# Designing a nanobody against an E2/UBC family protein

The target is an E2/UBC family protein from Alphaproteobacteria: MTIGSISLPSGWSRAATSIRFLVPTGYPFAAPECFWADNDLMLEGGRMPCNAGNNNIIPETAEPGLWFSWHVQAWNPNRDTLSSWMNTIADRLRRLQ

The starting nanobody, numbered sequentially along its chain: QVQLVETGGGLVQAGGSLRLSCAASGSTSSLFTMGWFRQAPGKEREFVATILRRSGSTYYADSVKGRFTISRDNGKNMVYLQMHSLKPEDTAIYYCAADEMFRLATADEYAYWGQGTQVTVSS

Predicted structure:
């Protein structure tokens, strides 16, 4: 389980969120495909983001999180890293969807 | 509006092998996670294995690791559990489960369940 933090643009209920994700077996040839944000994160007006669900228990913990299904369309195992994955998560969260 | 149907259960001698199949039908494109649980008489439902449909990433209970293999065929909407080196302790009803979100070992979190198939391992 890897933990990070991301600043959020206007349109979210918070200015930042914690991020957690699993490194898949077979990384870097297997790409990450989901992540968890803070459980109470929502879009402005209390809307749930697309392809997400809250109260999802984060693996190896008892903590709930806001789970997102997200993947890189053209993952390149010779170039993409966990740092580039974090940038992709940030791109997802810049979308107010 | 997902239906799951398990097949392949039966009676097998200890040390034997068995392959379970789970056919999914309905709104299957929404499924993220599929897995297997089992329940022996007088026990709670126990996690066996989980597979993520997109990546094929797998997770196993310690008690079956190295003996059981979960796999999927998304084109046929199938998930399989290949069981080797079976022990009497593996005797249980085996259930296929599925969910639209990431799930692991917590049975109560899975939205969709099959009716189960009996596996009996004789000593």
């Amino acid at each position: 389980m890897t933990i990070g933090s991301i600043s959020l643009p206007s349109g979210w209920s918070r200015a930042a969120t914690s991020i957690r994700f699993l490194v898949p077996t077979g990384y870097p040839f297997a790409a990450p495909e989901c992540f968890w944000a803070d459980n109470d994160l929502m879009l402005e007006g209390g809307r749930m983001p697309c392809n997400a669900g809250n109260n999802n228990i984060i693996p190896e913990t008892a903590e709930p999180g806001l789970w997102f299904s997200w993947h890189v369309q053209a993952w390149n195992p010779n170039r993409d890293t966990l740092s580039s994955w974090m940038n992709t998560i940030a791109d997802r969260l810049r979308r107010l969807q | 509006q997902v239906q799951l149907v398990e097949t392949g259960g039966g009676l097998v001698q200890a040390g034997g092998s068995l392959r379970l199949s789970c056919a999914a039908s309905g709104s299957t494109s929404s499924l993220f996670t599929m897995g297997w649980f089992r329940q022996a008489p007088g026990k709670e439902r126990e996690f066996v294995a989980t597979i993520l449909r997109r990546s094929g990433s797998t997770y196993y209970a310690d008690s079956v690791k190295g003996r059981f293999t979960i796999s999927r065929d998304n084109g046929k909407n199938m998930v399989y559990l290949q069981m080797h080196s079976l022990k009497p302790e593996d005797t249980a009803i085996y259930y296929c489960a599925a969910d639209e979100m990431f799930r692991l070992a917590t049975a109560d979190e899975y939205a969709y369940w099959g009716q189960g198939t009996q596996v009996t391992v004789s000593s």

All structures and binding effects described here are computed predictions, not measurements.

## CDR2 and CDR1 near target L22 and E33

What does Y59W do in the nanobody's CDR2?

It is predicted to be beneficial. Y59 only grazes target L22, whereas tryptophan packs against it, probably because the larger ring reaches farther over the leucine. This mutant becomes the best design so far.

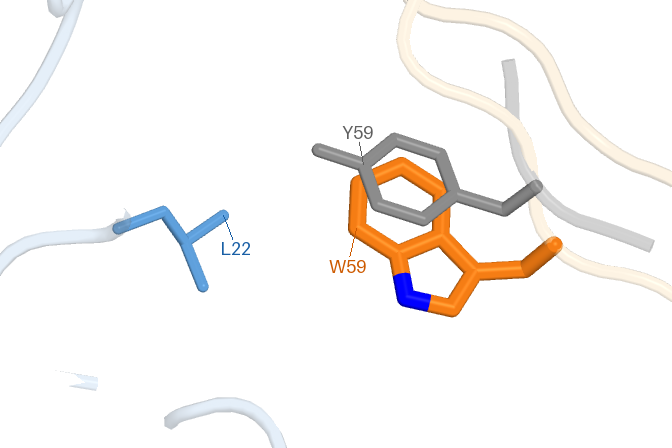
Y59W beside target L22, with the old side chain gray, the new one orange and the target blue. In every panel, a dashed line is a polar contact in that particular model; the text counts only contacts that most of the models share.

How does F32Y fare in CDR1?

The prediction is deleterious, so F32 stays. Phenylalanine rests on target E33, C34 and W67. Tyrosine keeps W67 and hydrogen-bonds to E33, including its backbone, but the packing on C34 disappears, as does that of binder W59 on target L22. The new bonds seem not to repay the lost packing.

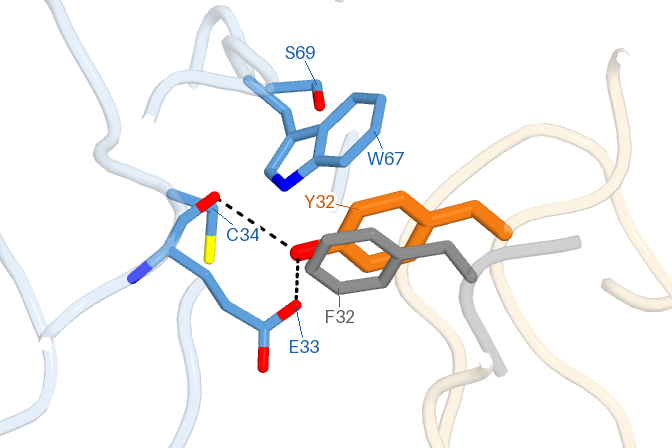
F32Y with target E33, C34, W67 and S69.

## The CDR loops along target E33 and W67

What happens with S55G/F102G, in CDR2 and CDR3?

The pair is predicted to be strongly deleterious and is dropped. Binder S55 hydrogen-bonds to target E33, while F102 nestles against target L22, W36, P59 and W67, its backbone bonding to target N56. With glycines, no reliable binding arrangement emerges. Removing the ring is a likely cause, but the two effects cannot be separated.

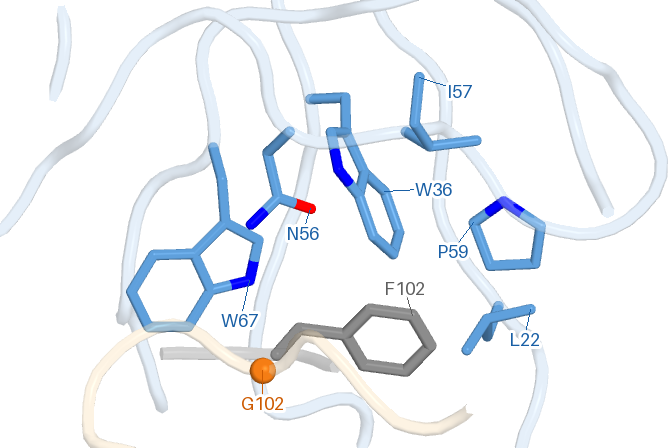
F102G, laid onto the earlier design's pose, with target L22, W36, N56, I57, P59 and W67.

What about F32L?

This substitution is predicted to be highly deleterious. The packing on target E33, C34 and W67 gives way to an uncertain placement of the whole nanobody. Leucine is also hydrophobic, so the site probably depends on phenylalanine's broad, flat shape, which is retained.

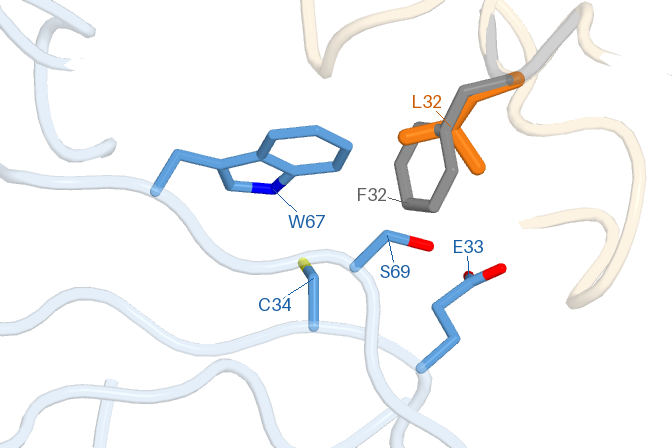
F32L, laid onto the earlier design's pose, with target E33, C34, W67 and S69.

## CDR2 around target E33 and H71

What is the effect of R54Y?

A beneficial effect is predicted. In the best design so far, R54 lies against target E33 and H71 and hydrogen-bonds to H71. Tyrosine gives up that bond but packs on both residues, and its backbone now bonds to E33. The ring may help position the loop, and Y54 is carried forward with W59.

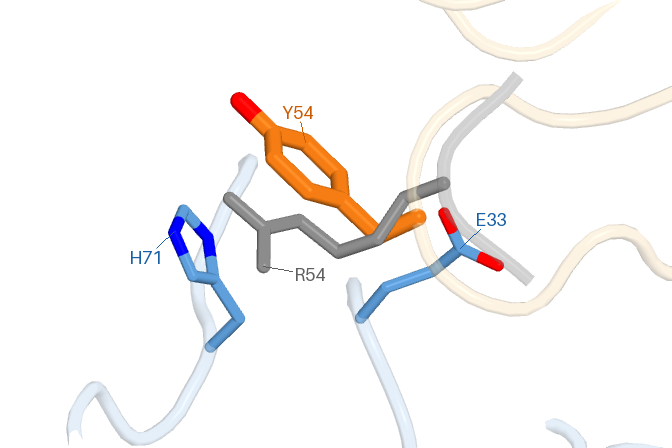
R54Y with target E33 and H71.

How does the design respond to S57K?

The change is predicted to be deleterious and is not kept. Binder S57 brushes target P24 and E33, while lysine only skims target V23 and T25. Its positive charge forms no salt bridge with E33, so the longer chain appears to bring nothing useful.

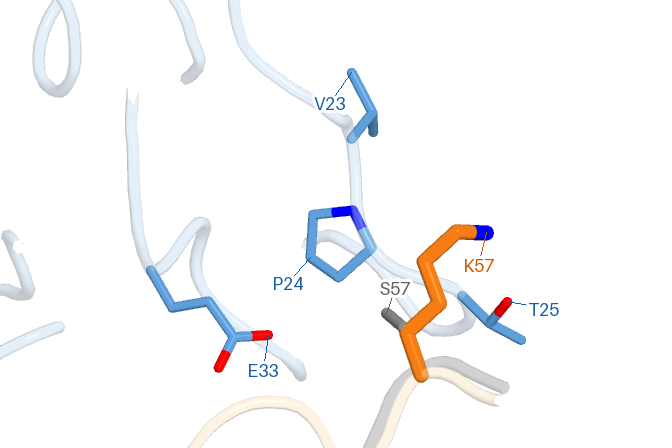
S57K with target V23, P24, T25 and E33.

And to S55W?

Here the predicted effect is severely deleterious, and serine remains. S55 bonds to target E33 through both side chain and backbone, but the tryptophan mutant has no dependable docking position. A wide, rigid ring may be hard to fit without displacing the loop from E33.

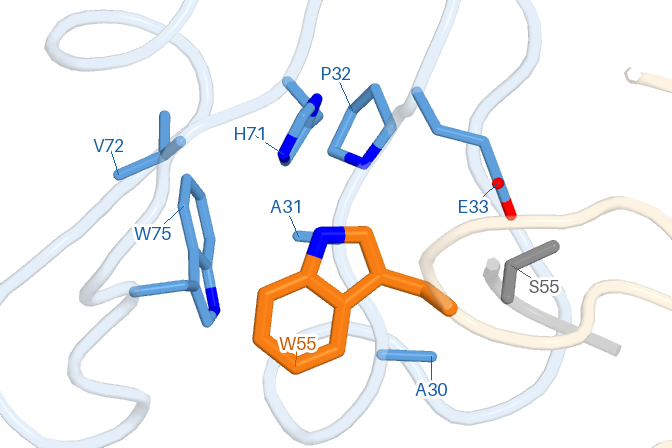
S55W with target A30, A31, P32, E33, H71, V72 and W75.

## CDR2 together with CDR3

What comes of Y54R/L104W?

This mutant is predicted to be strongly deleterious and is set aside. Arginine still packs on target E33 and H71 but lacks the backbone bond to E33. In CDR3, L104 hardly reaches target P59, whereas tryptophan packs on P59 and E60. Undoing R54Y probably explains some of the loss, while the effect of W104 alone is unknown.

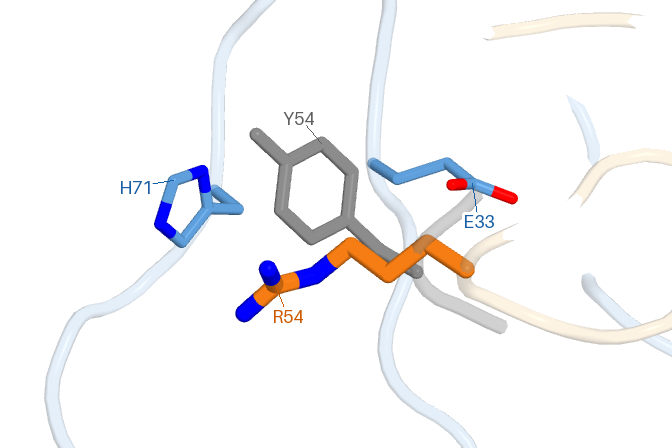
Y54R with target E33 and H71.

What does R53D/L104D do?

Together these substitutions are predicted to be highly deleterious, and neither is kept. Binder R53 and L104 only graze target E33 and P59, respectively, yet the mutant has no convincing bound structure. Added negative charge near target E33 and E60 could be repulsive, or the loops may rely on the original side chains for their shape.

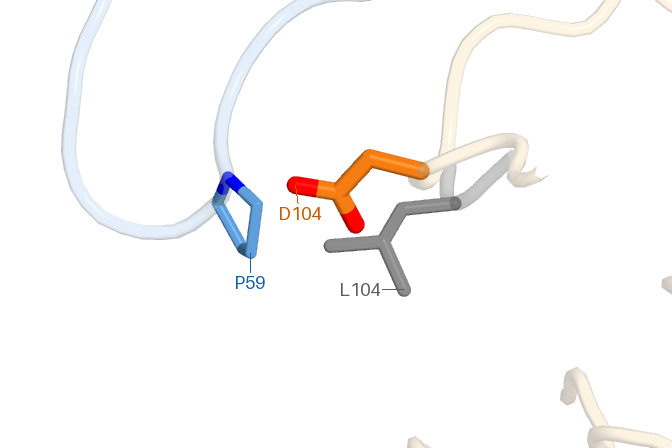
L104D, laid onto the earlier design's pose, with target P59.

How does Y54H/F102L turn out?

The predicted outcome is again strongly deleterious, leaving the best design so far unchanged. Binder Y54 normally meets target E33 and H71, and F102 covers the hydrophobic patch around target W36 and W67. With smaller side chains at both positions, the complex cannot be modelled reliably. Either may fill its site poorly.

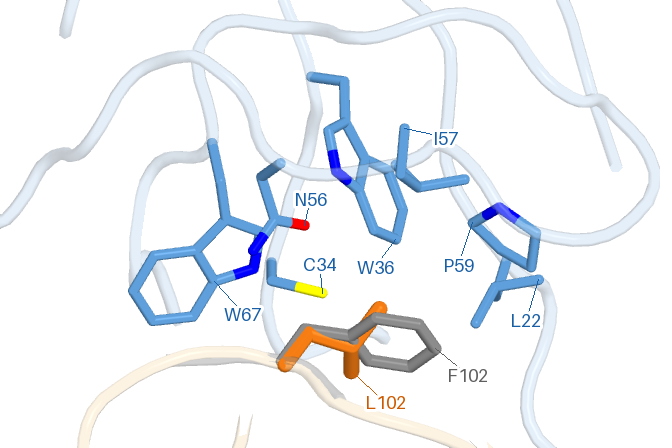
F102L, laid onto the earlier design's pose, with target L22, C34, W36, N56, I57, P59 and W67.

## CDR2 beside target A31 and E33

What follows from S55R/S57N?

The pair is predicted to be beneficial. R55 loses serine's side-chain bond to target E33 but keeps the backbone bond, packs on target A31 and E33, and hydrogen-bonds to the backbone of target V72. Where S57 made only light contact, N57 packs on target P24 and E33, bonds to the backbone of A31, and bonds to E33 through both side chain and backbone. The backbone of binder G56 also gains a bond to E33, although packing is lost between binder Y54 and target E33, and between binder M101 and target N56.

A flexible arginine and a short amide plausibly suit this site by surrounding the glutamate and nearby backbone with hydrogen-bond donors. Neither can be credited alone, and both join the best design so far.

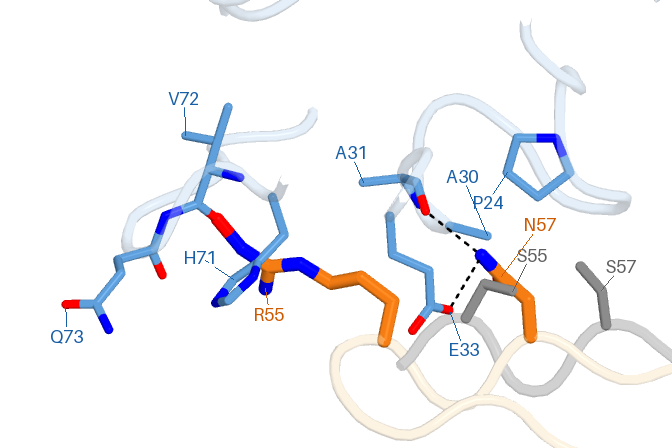
S55R/S57N with target P24, A30, A31, E33, H71, V72 and Q73.

## The CDR loops across target E33, H71 and W67

What is the result of G56A/F102N?

It is predicted to be severely deleterious, so G56 and F102 stay. Binder G56 offers its backbone to target E33, and F102 lies on the hydrophobic patch, but the mutant finds no well-defined placement. Alanine may strain the CDR2 turn, and polar asparagine is a poor substitute for a phenyl ring. Either could be responsible.

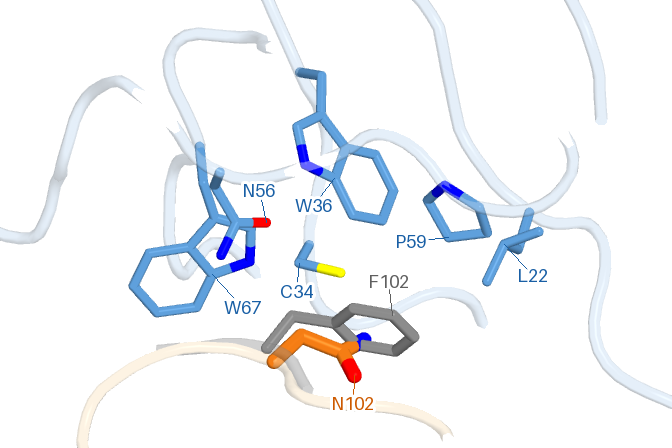
F102N, laid onto the earlier design's pose, with target L22, C34, W36, N56, P59 and W67.

What happens with F32S/Y54A?

A strongly deleterious effect is predicted, and the mutant is discarded. Binder F32 packs on target E33, C34, W67 and S69, and Y54 on target H71. Without these rings, the nanobody's position becomes uncertain. Small side chains presumably leave both surfaces uncovered, though their separate costs are unknown.

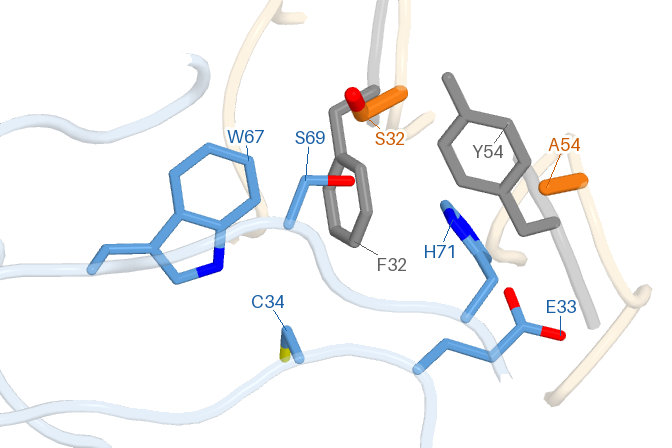
F32S/Y54A with target E33, C34, W67, S69 and H71.

## The rim near target E33 and I57

How does R53L/E109M fare?

This combination is predicted to be highly deleterious and is not adopted. Binder R53 only brushes target E33, as E109 in CDR3 does target I57, yet replacing these charges with hydrophobic side chains leaves no trustworthy complex. Such faint contacts do not explain the loss.

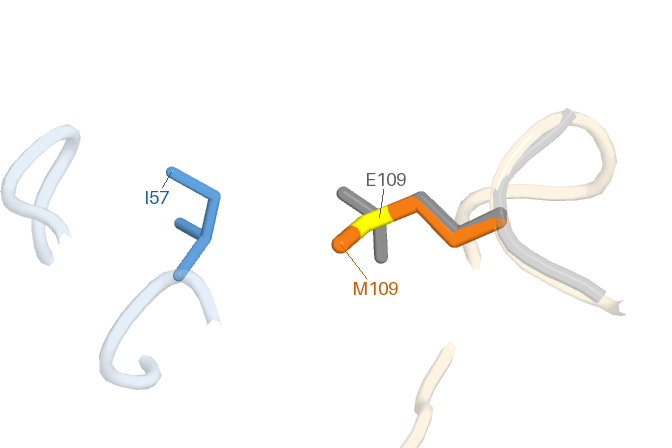
E109M, laid onto the earlier design's pose, with target I57.

What does R53T do on its own?

It too is predicted to be strongly deleterious, and arginine is retained. Threonine makes no consistent contact with the target, and the backbone bonds from binder Y54 and G56 to target E33 vanish. R53 may therefore support the shape of CDR2 despite its marginal contact, which would also fit the mutants containing R53D and R53L.

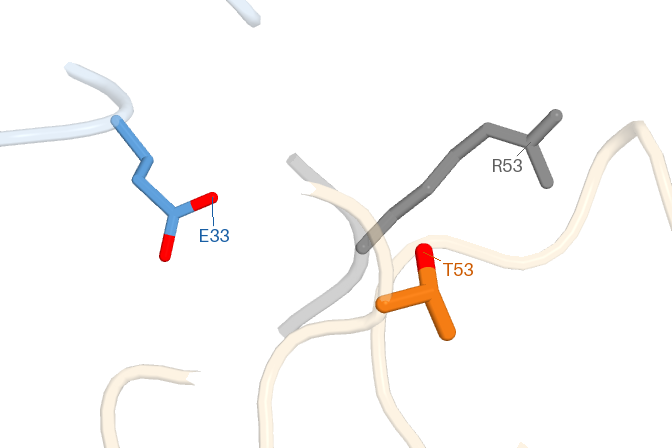
R53T with target E33.

## CDR3 at target W36 and W67

What is the effect of F102W?

The prediction is strongly deleterious, so F102 remains. Tryptophan preserves the packing on target L22, W36, P59 and W67 and the backbone bond to target N56, and it adds packing on target C34. These contacts do not account for the result, though the larger ring may strain a site already well filled by phenylalanine.

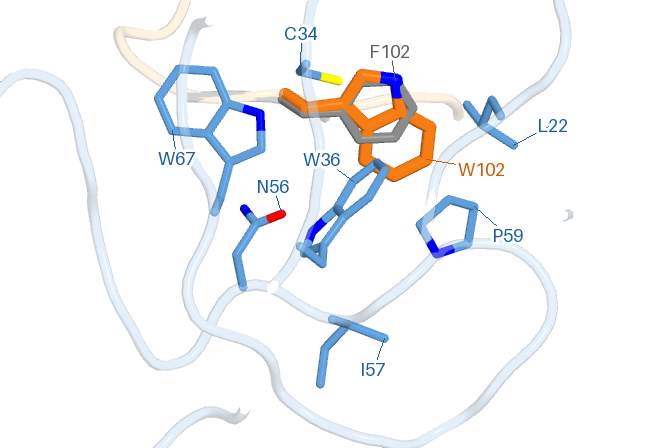
F102W with target L22, C34, W36, N56, I57, P59 and W67.

## What this target wants from a binder

The best design overall carries R54Y/S55R/S57N/Y59W. It is predicted to bind far better than the starting nanobody, with a confidently modelled interface.

Its sequence is: QVQLVETGGGLVQAGGSLRLSCAASGSTSSLFTMGWFRQAPGKEREFVATILRYRGNTWYADSVKGRFTISRDNGKNMVYLQMHSLKPEDTAIYYCAADEMFRLATADEYAYWGQGTQVTVSS

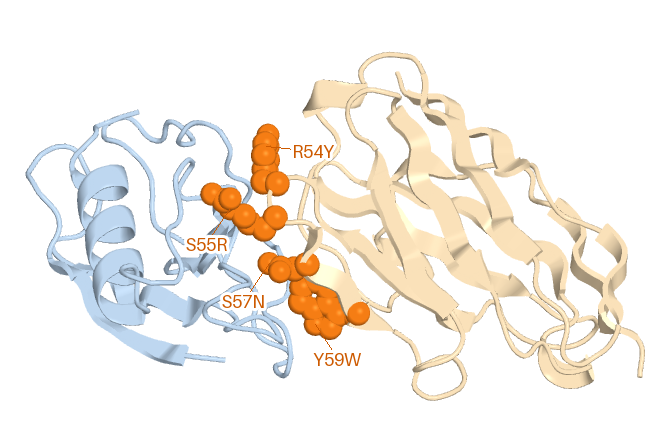
The whole final complex, with the target pale blue, the binder pale orange and the side chains that differ from the start as orange spheres.

The predictions favor phenylalanine at binder positions 32 and 102, covering the hydrophobic surface formed by target L22, C34, W36, P59 and W67. Binder M101 also packs on target W67, and tryptophan at binder position 59 adds packing on target L22.

In CDR2, they favor a hydrogen-bond network around target E33, built from the backbones of binder Y54, R55, G56 and N57 and the amide of N57. Tyrosine at 54 rests on target H71, R55 and N57 together reach nearby target backbone, and R53 appears to hold the loop in place.

They disfavor replacing either phenylalanine, even with another aromatic residue, as well as tryptophan at 55, lysine at 57 and the loss of R53. Additional contacts do not ensure a better prediction, and a residue with little direct contact can still be hard to replace.